A tyrosine on a helix of the bacterial flagellar protein FlbD marks the site for this nanobody, between a strand on one side and more helical surface on the other. All structures and binding outcomes here are computed predictions, not laboratory measurements.

Target sequence: MIKLKRINGTEFLLNPDMIMQVEARPDTVITLSDETKYVVADSVDEVYDKIVQFRADILTRYRKDYKNNIAKE

Starting nanobody: QVQLVETGGGSVQAGDSLTLSCAASERTFRLLSVGWYRQVPGKEREPVAALIVSLDRTNYADSVEGRFTISRDNAKNTMYLRMSSLKPEDTAVYYCAAIFRDSSGRLYMYWGQGTQVTVSS

Co-folded model of the target and the binder:
């Protein structure tokens, strides 16, 4: 999940795997695979950076999840 | 529009190697990042490898690190996943996914249709 901010300032979480398109009109509009649209305060570049960081975090989270499982023991 | 086509899947024995390919149909969009994912039926899709083009950075899941290599060929607009020392637990449908930017700055996120990899013990 990535955290995004609506133009009214409220935050929400979105699964970036659902994202198909991100464009400025002039606010950033995120279009999902089901054609749902969100208008966000994040810039196009900020949304990209969050998607890339999320993908990197998932790969790191596999390592963190392994460490967490060891700690539970 | 842009389409991603995976090839190179198939059935192999444990210890074998395979190379998956992912070709993009559109050449005018700028590739920003690419990833390989896999899915076993009834489970969520999991990340396997990622390449961030602007940073020339690769990341791998712990379960495949040292055995799998992500790469790309700029001239062919094609991405690869070389899989060596395959194990039965690598059996899954493998998907490529890529983020492109068009000339207007719009981002597109595309997924391929998937290619089956089956590894027998």
């Amino acid at each position: 999940m990535i955290k995004l901010k609506r133009i009214n300032g409220t935050e929400f979480l979105l699964n970036p795997d659902m994202i198909m398109q991100v464009e400025a009109r002039p606010d950033t509009v995120i279009t999902l695979s089901d054609e749902t649209k969100y208008v966000v305060a994040d810039s196009v570049d900020e949304v990209y950076d969050k998607i890339v960081q999320f993908r990197a975090d998932i790969l790191t989270r596999y390592r963190k999840d392994y460490k967490n499982n060891i700690a539970k023991e | 529009q842009v389409q991603l086509v995976e090839t190179g899947g198939g059935s192999v024995q444990a210890g074998d190697s395979l190379t998956l390919s992912c070709a993009a149909s559109e050449r005018t969009f700028r590739l920003l990042s690419v990833g390989w994912y896999r899915q076993v039926p009834g489970k969520e899709r999991e990340p396997v490898a990622a390449l961030i083009v602007s940073l020339d950075r690769t990341n791998y899941a712990d379960s495949v690190e040292g055995r799998f290599t992500i790469s790309r060929d700029n001239a062919k607009n094609t991405m690869y996943l070389r899989m060596s020392s395959l194990k039965p637990e690598d059996t899954a449908v493998y998907y490529c996914a890529a983020i492109f930017r068009d000339s207007s700055g719009r981002l597109y996120m595309y997924w391929g249709q998937g290619t089956q990899v089956t590894v027998s013990s």

That tyrosine is target Y48. Numbering runs sequentially along each chain, without an antibody scheme. Every substitution is in the binder, and each round starts from and is compared with the reference, the best design so far.

## Round 1: position 106

R106 in CDR3 forms a salt bridge with target E23. If we introduce R106->L, should we expect the binder to improve?

Prediction: No, expect a steep decline. The binder has no reliable placement, plausibly because leucine cannot pair with the acidic side chain.

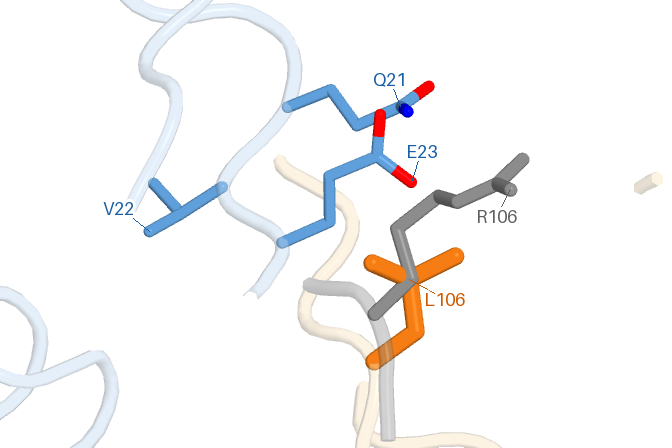
R106->L beside target Q21, V22 and E23, with the old side chain gray, the new one orange and the target blue. In every panel, a dashed line is a polar contact in that particular model; a bond that most other predictions lack is treated as absent in the text.

## Round 2: position 32

L32 in CDR1 rests against target Y48 and hydrogen-bonds to it through its backbone. Does L32->F reduce the binder's predicted hold?

Prediction: Yes, the hold is greatly reduced. No convincing complex emerges, and the ring may be too bulky beside the tyrosine.

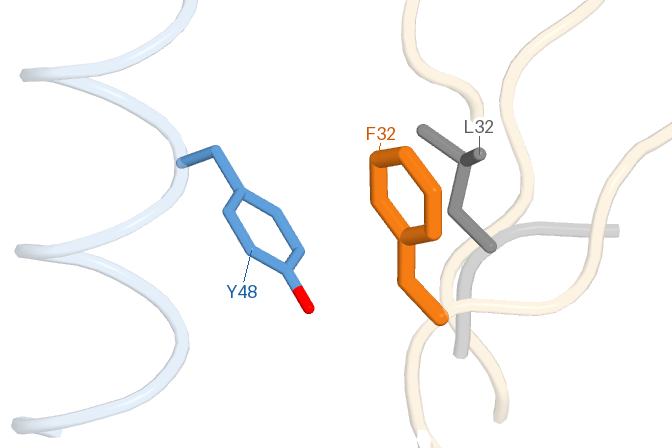
L32->F beside target Y48.

## Round 3: position 52

I52 in CDR2 touches target V52. Is the binder expected to bind better with I52->M?

Prediction: No, about the same, so the reference stands. Methionine touches the same valine, suggesting that either hydrophobic side chain serves.

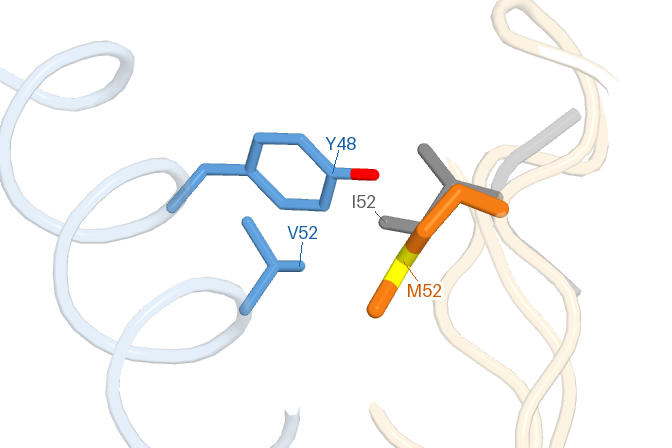
I52->M with target Y48 and V52.

## Round 4: positions 99 and 101

In CDR3, I99 lies against target Y48 and R101 forms a salt bridge with target D45. What happens to binding with I99->V and R101->K?

Prediction: Binding probably deteriorates. Both interactions survive, so the contacts do not explain the decline, and neither substitution can be singled out.

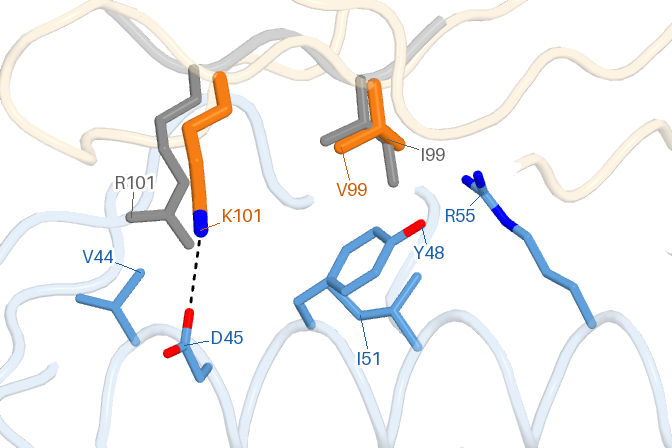
I99->V and R101->K near target D45 and Y48.

## Round 5: position 59

N59 in CDR2 touches target L59. Should we expect an improvement from N59->I?

Prediction: Yes, improvement expected, and this becomes the reference. Isoleucine keeps that contact and also reaches target A56. A nonpolar side chain probably suits this hydrophobic stretch of helix better than an amide.

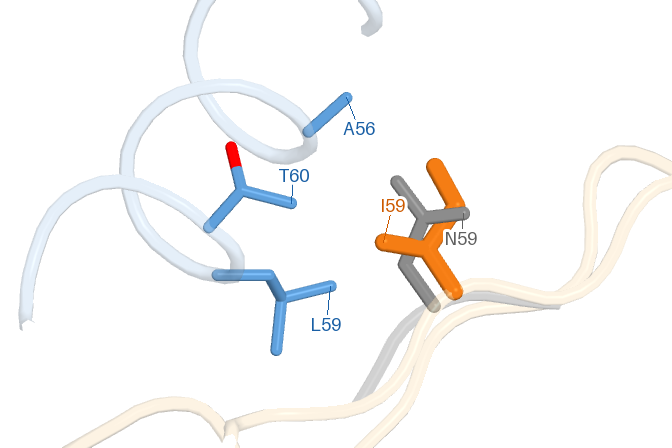
N59->I with target A56, L59 and T60.

## Round 6: positions 55 and 106

L55 in CDR2 has no lasting target contact, while R106 touches target Q21 and pairs with target E23. Do L55->K and R106->K reduce the predicted hold?

Prediction: No, the hold becomes firmer, and both are carried forward. K106 keeps the salt bridge and adds a hydrogen bond to target Q21, while K55 still has no steady partner. Binder M109 gains contact with target V22, and binder I52 loses target V52. The hydrogen bond may help, but neither substitution is tested alone.

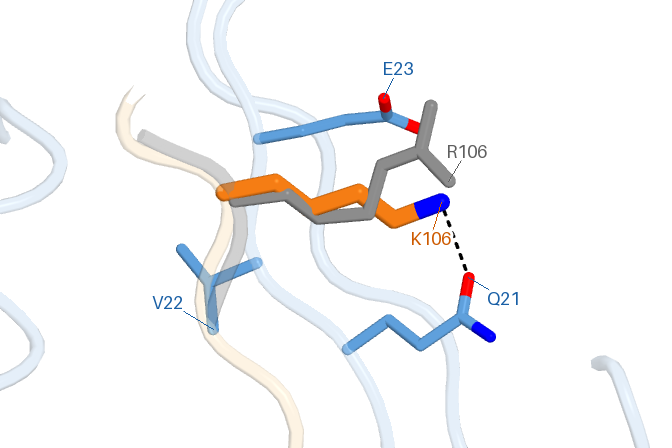
R106->K with target Q21, V22 and E23.

## Round 7: positions 59 and 107

I59 touches target A56 and L59. L107 in CDR3 sits among target V22, V44 and Y48, sharing a backbone hydrogen bond with the first. Is predicted binding better with I59->N and L107->F?

Prediction: No, much worse. N59 loses target A56. F107 keeps the leucine's contacts and adds target I51, but binder M109 stops packing against target I19, M20 and V22. The ring may crowd its neighbour, although undoing round 5 probably also contributes.

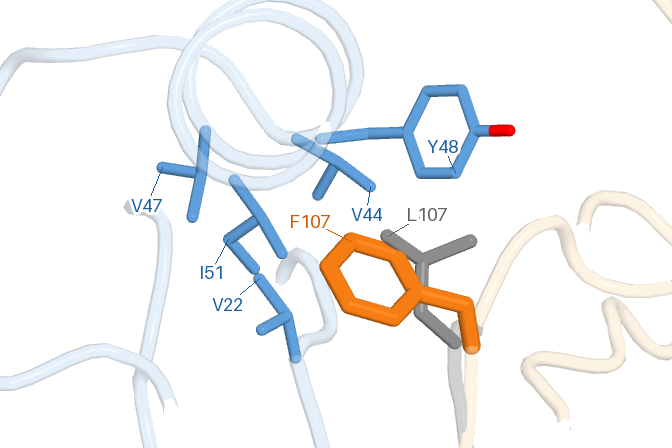
L107->F among target V22, V44, Y48 and I51.

## Round 8: position 107

L107 nestles between target V22, V44 and Y48. What happens to binding when the binder carries L107->S?

Prediction: Binding probably deteriorates sharply, with no dependable bound arrangement. Serine is likely too small and polar for this hydrophobic pocket between strand and helix.

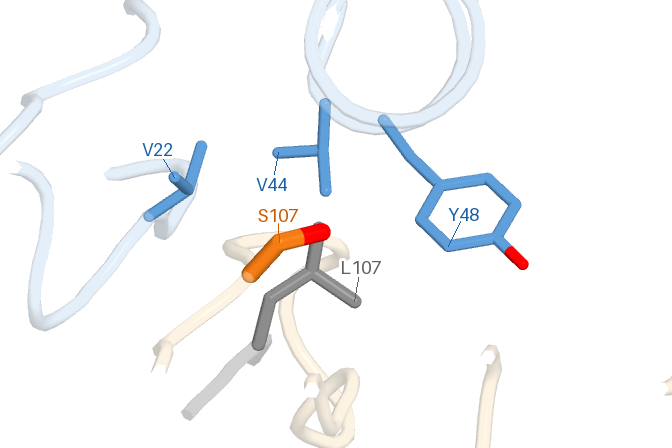
L107->S laid onto the reference pose, with target V22, V44 and Y48.

## Round 9: positions 59 and 99

I59 meets target A56 and L59, and I99 meets target Y48. If we introduce I59->M and I99->Y, should we expect improvement?

Prediction: No, expect a large decline. Y99 adds contacts with target I51 and R55, hydrogen-bonding to the arginine. However, M59 loses target L59, binder L107 loses target V44, and binder M109 loses target V22. The larger ring may make its contacts at its neighbours' expense, though either substitution could be responsible.

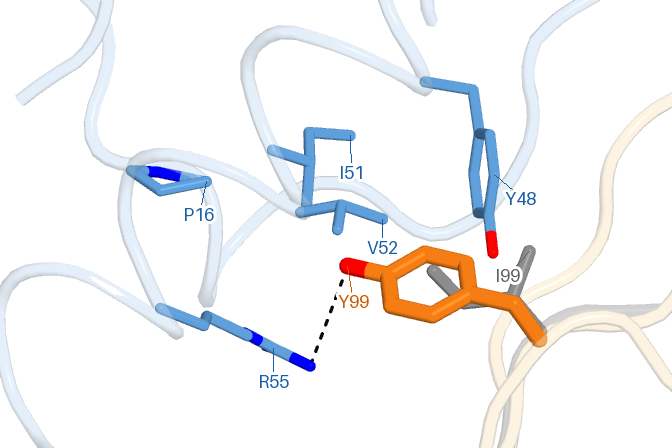
I99->Y with target Y48, I51 and R55.

## Round 10: positions 32 and 99

L32 and I99 both press against target Y48. Do L32->M and I99->V weaken the modelled hold?

Prediction: Yes, severely, and the binder's position becomes uncertain. Both replacements are hydrophobic, which suggests that shape matters around the tyrosine, but their effects cannot be separated.

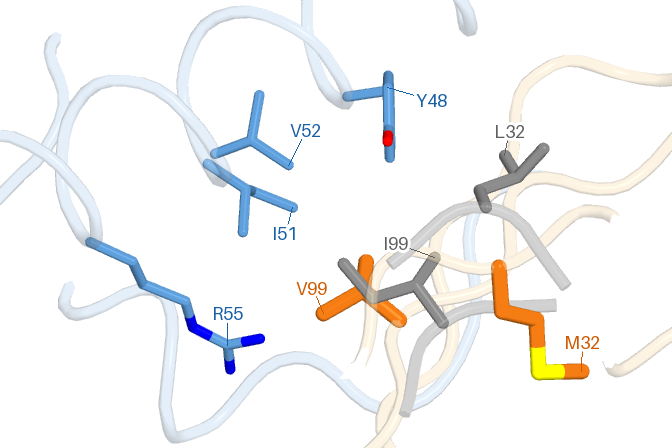
L32->M and I99->V laid onto the reference pose, with target Y48, I51 and V52.

## Round 11: position 33

S33 in CDR1 only grazes target Y48 and V52. Is the binder predicted to bind better with S33->N?

Prediction: No, about the same, so serine stays. N33 and binder I52 both settle against target V52, and binder M109 reaches target I51. Extra contact alone is apparently not enough.

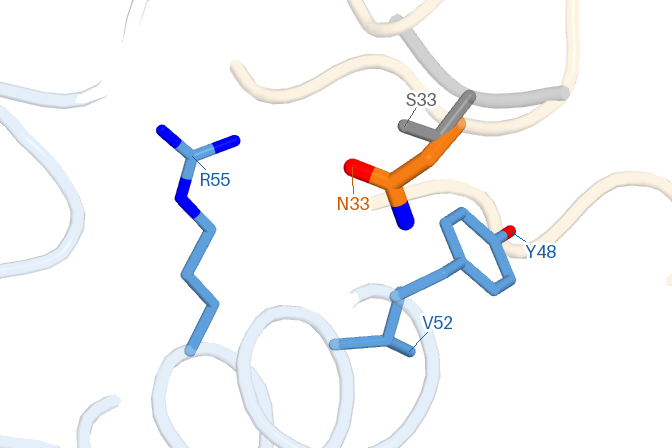
S33->N with target Y48, V52 and R55.

## Round 12: position 108

Y108 in CDR3 lies against target Q21. What happens to binding with Y108->D?

Prediction: Binding probably falls steeply, and no trustworthy pose is found. Aspartate lacks the ring's broad surface, and its charge may be unwelcome near target E23.

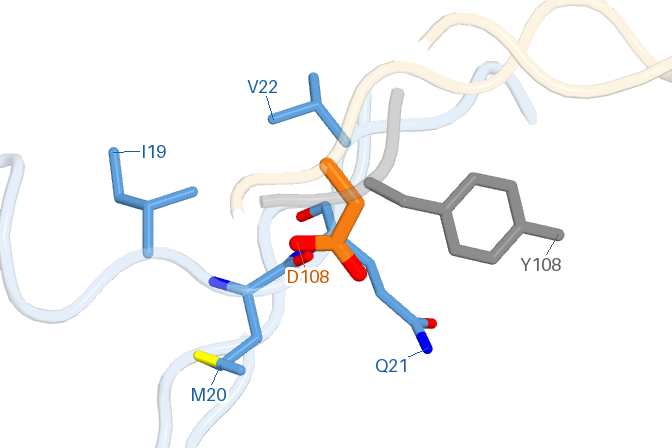
Y108->D laid onto the reference pose, with target I19 through V22.

## Round 13: positions 107 and 109

L107 contacts target V22, V44 and Y48, while M109 contacts target I19, M20 and V22. Both make backbone hydrogen bonds to the target strand. Should we expect L107->D and M109->K to improve the binder?

Prediction: No, expect a major decline. The binder cannot be placed reliably, probably because burying charges against this nonpolar surface is costly.

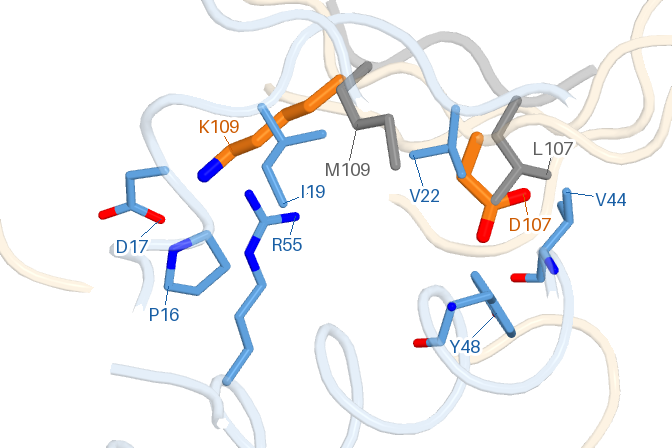
L107->D and M109->K laid onto the reference pose, with target I19, V22, V44 and Y48.

## Round 14: positions 33 and 109

S33 brushes target Y48 and V52, and M109 lies along target I19, M20 and V22. Do S33->D and M109->I reduce the predicted hold?

Prediction: No, the hold becomes firmer, and both enter the reference. D33 packs against target Y48 and V52 and forms a salt bridge with target R55, which binder P47 and A50 now also touch. I109 loses target V22 but keeps its other contacts, including the backbone bond to target M20. The salt bridge is a plausible cause, though the isoleucine may share the credit.

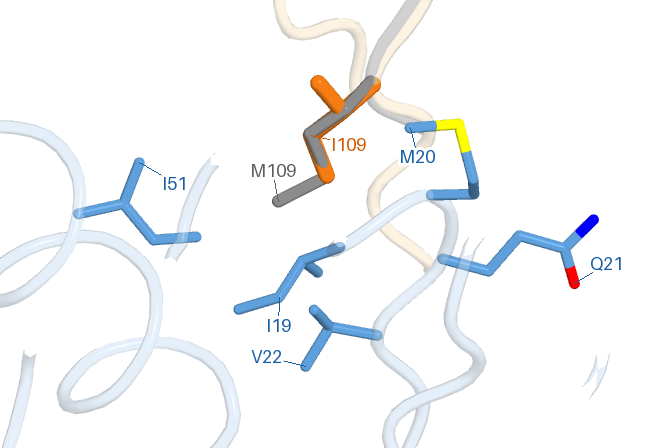
M109->I with target I19, M20 and V22.

## Round 15: positions 33 and 59

D33 touches target Y48 and V52 and pairs with target R55, while I59 covers target A56 and L59. Is modelled binding better with D33->V and I59->Y?

Prediction: No, far worse. Y59 keeps both contacts, but V33 retains only target Y48. Binder L32 loses its hydrogen bond to that tyrosine, and binder P47 and A50 leave target R55. The missing charge, the bulkier ring or both may unsettle the fit along the helix.

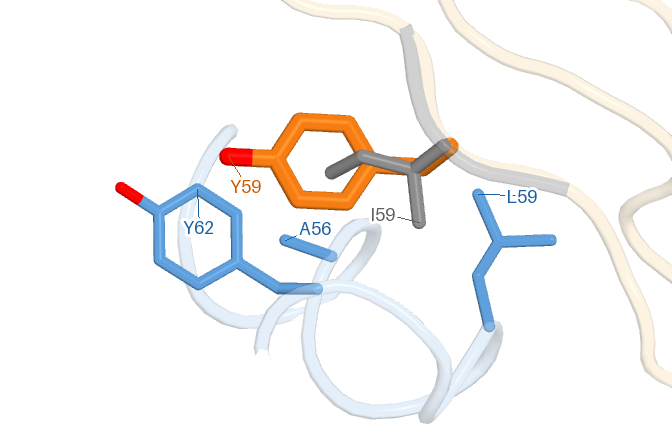
I59->Y with target A56, L59 and Y62, the old binder laid onto the new pose.

## Round 16: position 34

V34 in CDR1 makes only glancing contact with target R55. What happens to binding with V34->D?

Prediction: Binding probably deteriorates. D34 hardly reaches the arginine and forms no salt bridge, while binder S54 gains a hydrogen bond to target Y48. These contacts leave the decline unexplained.

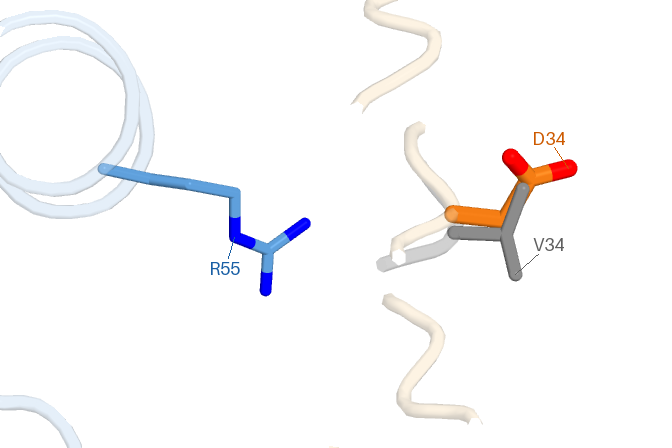
V34->D beside target R55.

## Round 17: position 109

I109 rests on target I19 and M20, with a backbone bond to the latter. If we introduce I109->D, should we expect improvement?

Prediction: No, expect a sharp decline, with no credible complex. The strand pairing probably needs the support of a nonpolar side chain such as methionine or isoleucine.

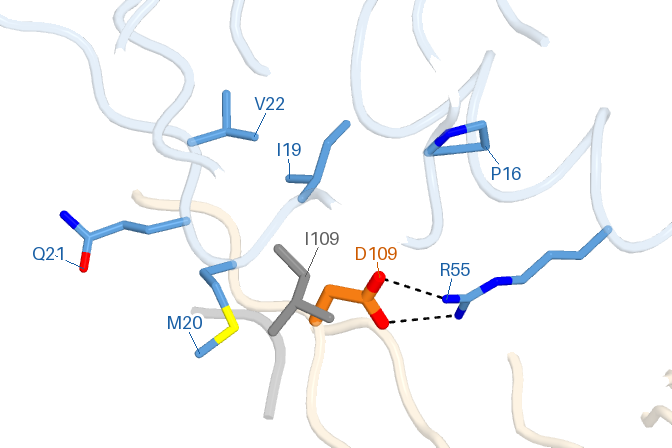
I109->D with target I19, M20 and V22.

## Round 18: position 99

I99 leans on target Y48. Does I99->P loosen the predicted hold?

Prediction: Yes, drastically, leaving no well-defined bound pose. Proline restricts the backbone and lacks an amide hydrogen, so it may distort the base of CDR3.

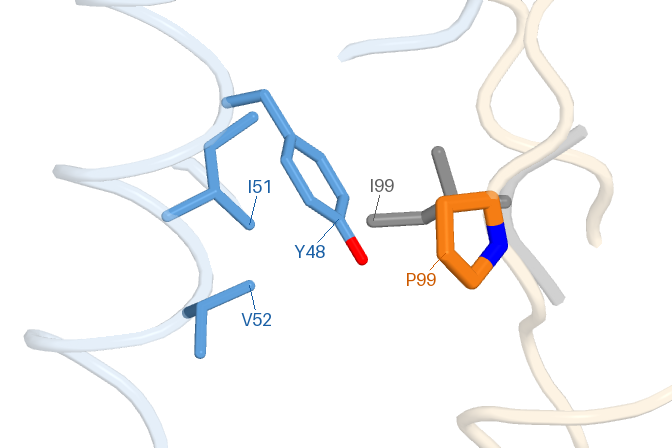
I99->P with target Y48, I51 and V52.

## Round 19: positions 33 and 59

D33 engages target Y48, V52 and R55, and I59 touches target A56 and L59. Is predicted binding better with D33->S and I59->N?

Prediction: No, much worse. Target R55 loses its salt bridge and its contacts with binder P47 and A50. N59 loses target A56, and binder K106 comes near the like charge of target R25. Weaker engagement of the helix is the likely reason, consistent with rounds 5 and 14.

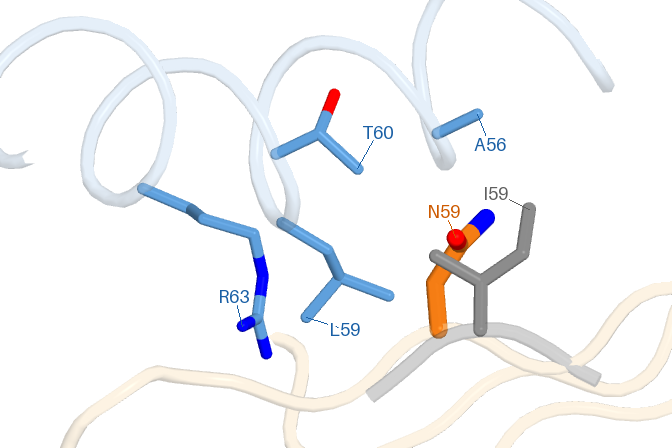
I59->N with target A56, L59, T60 and R63.

## What does this target want from a binder?

The best design comes from round 14 and is predicted to bind far better than the start. It carries S33->D, L55->K, N59->I, R106->K and M109->I.

Final nanobody: QVQLVETGGGSVQAGDSLTLSCAASERTFRLLDVGWYRQVPGKEREPVAALIVSKDRTIYADSVEGRFTISRDNAKNTMYLRMSSLKPEDTAVYYCAAIFRDSSGKLYIYWGQGTQVTVSS

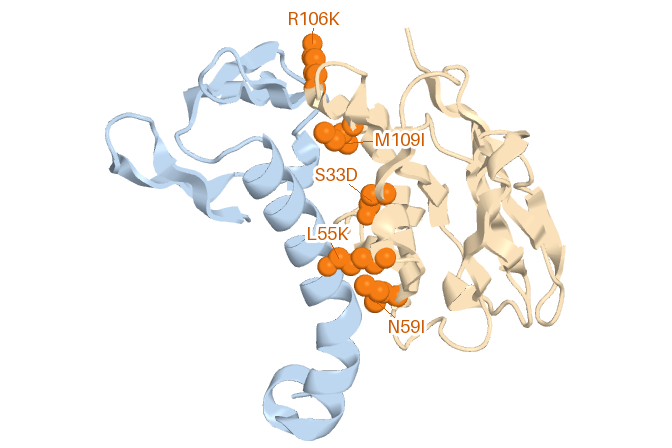
The final complex, with the target pale blue, the binder pale orange and the changed side chains as orange spheres.

Along the target strand, the predictions favor backbone pairing by binder positions 107 and 109, with leucine at 107 and isoleucine or methionine at 109. They also favor keeping tyrosine at 108 against target Q21 and a positive charge at 106 facing target E23.

Along the helix, they favor binder L32 and I99 around target Y48, isoleucine or methionine at 52, and isoleucine at 59 against target A56 and L59. Aspartate at 33 facing target R55 looks useful, though it is never tested alone. Salt bridges from binder R101 to target D45, and from binder D62 and E65 to target R63, flank this surface.

The predictions argue against polar or charged residues at binder positions 107 and 109, removing the charge at 106, aspartate at 34 or 108, phenylalanine at 32 and proline at 99. Every variant that introduces an aromatic ring fares much worse, though most also carry a second substitution, so a close fit appears to matter more than added bulk.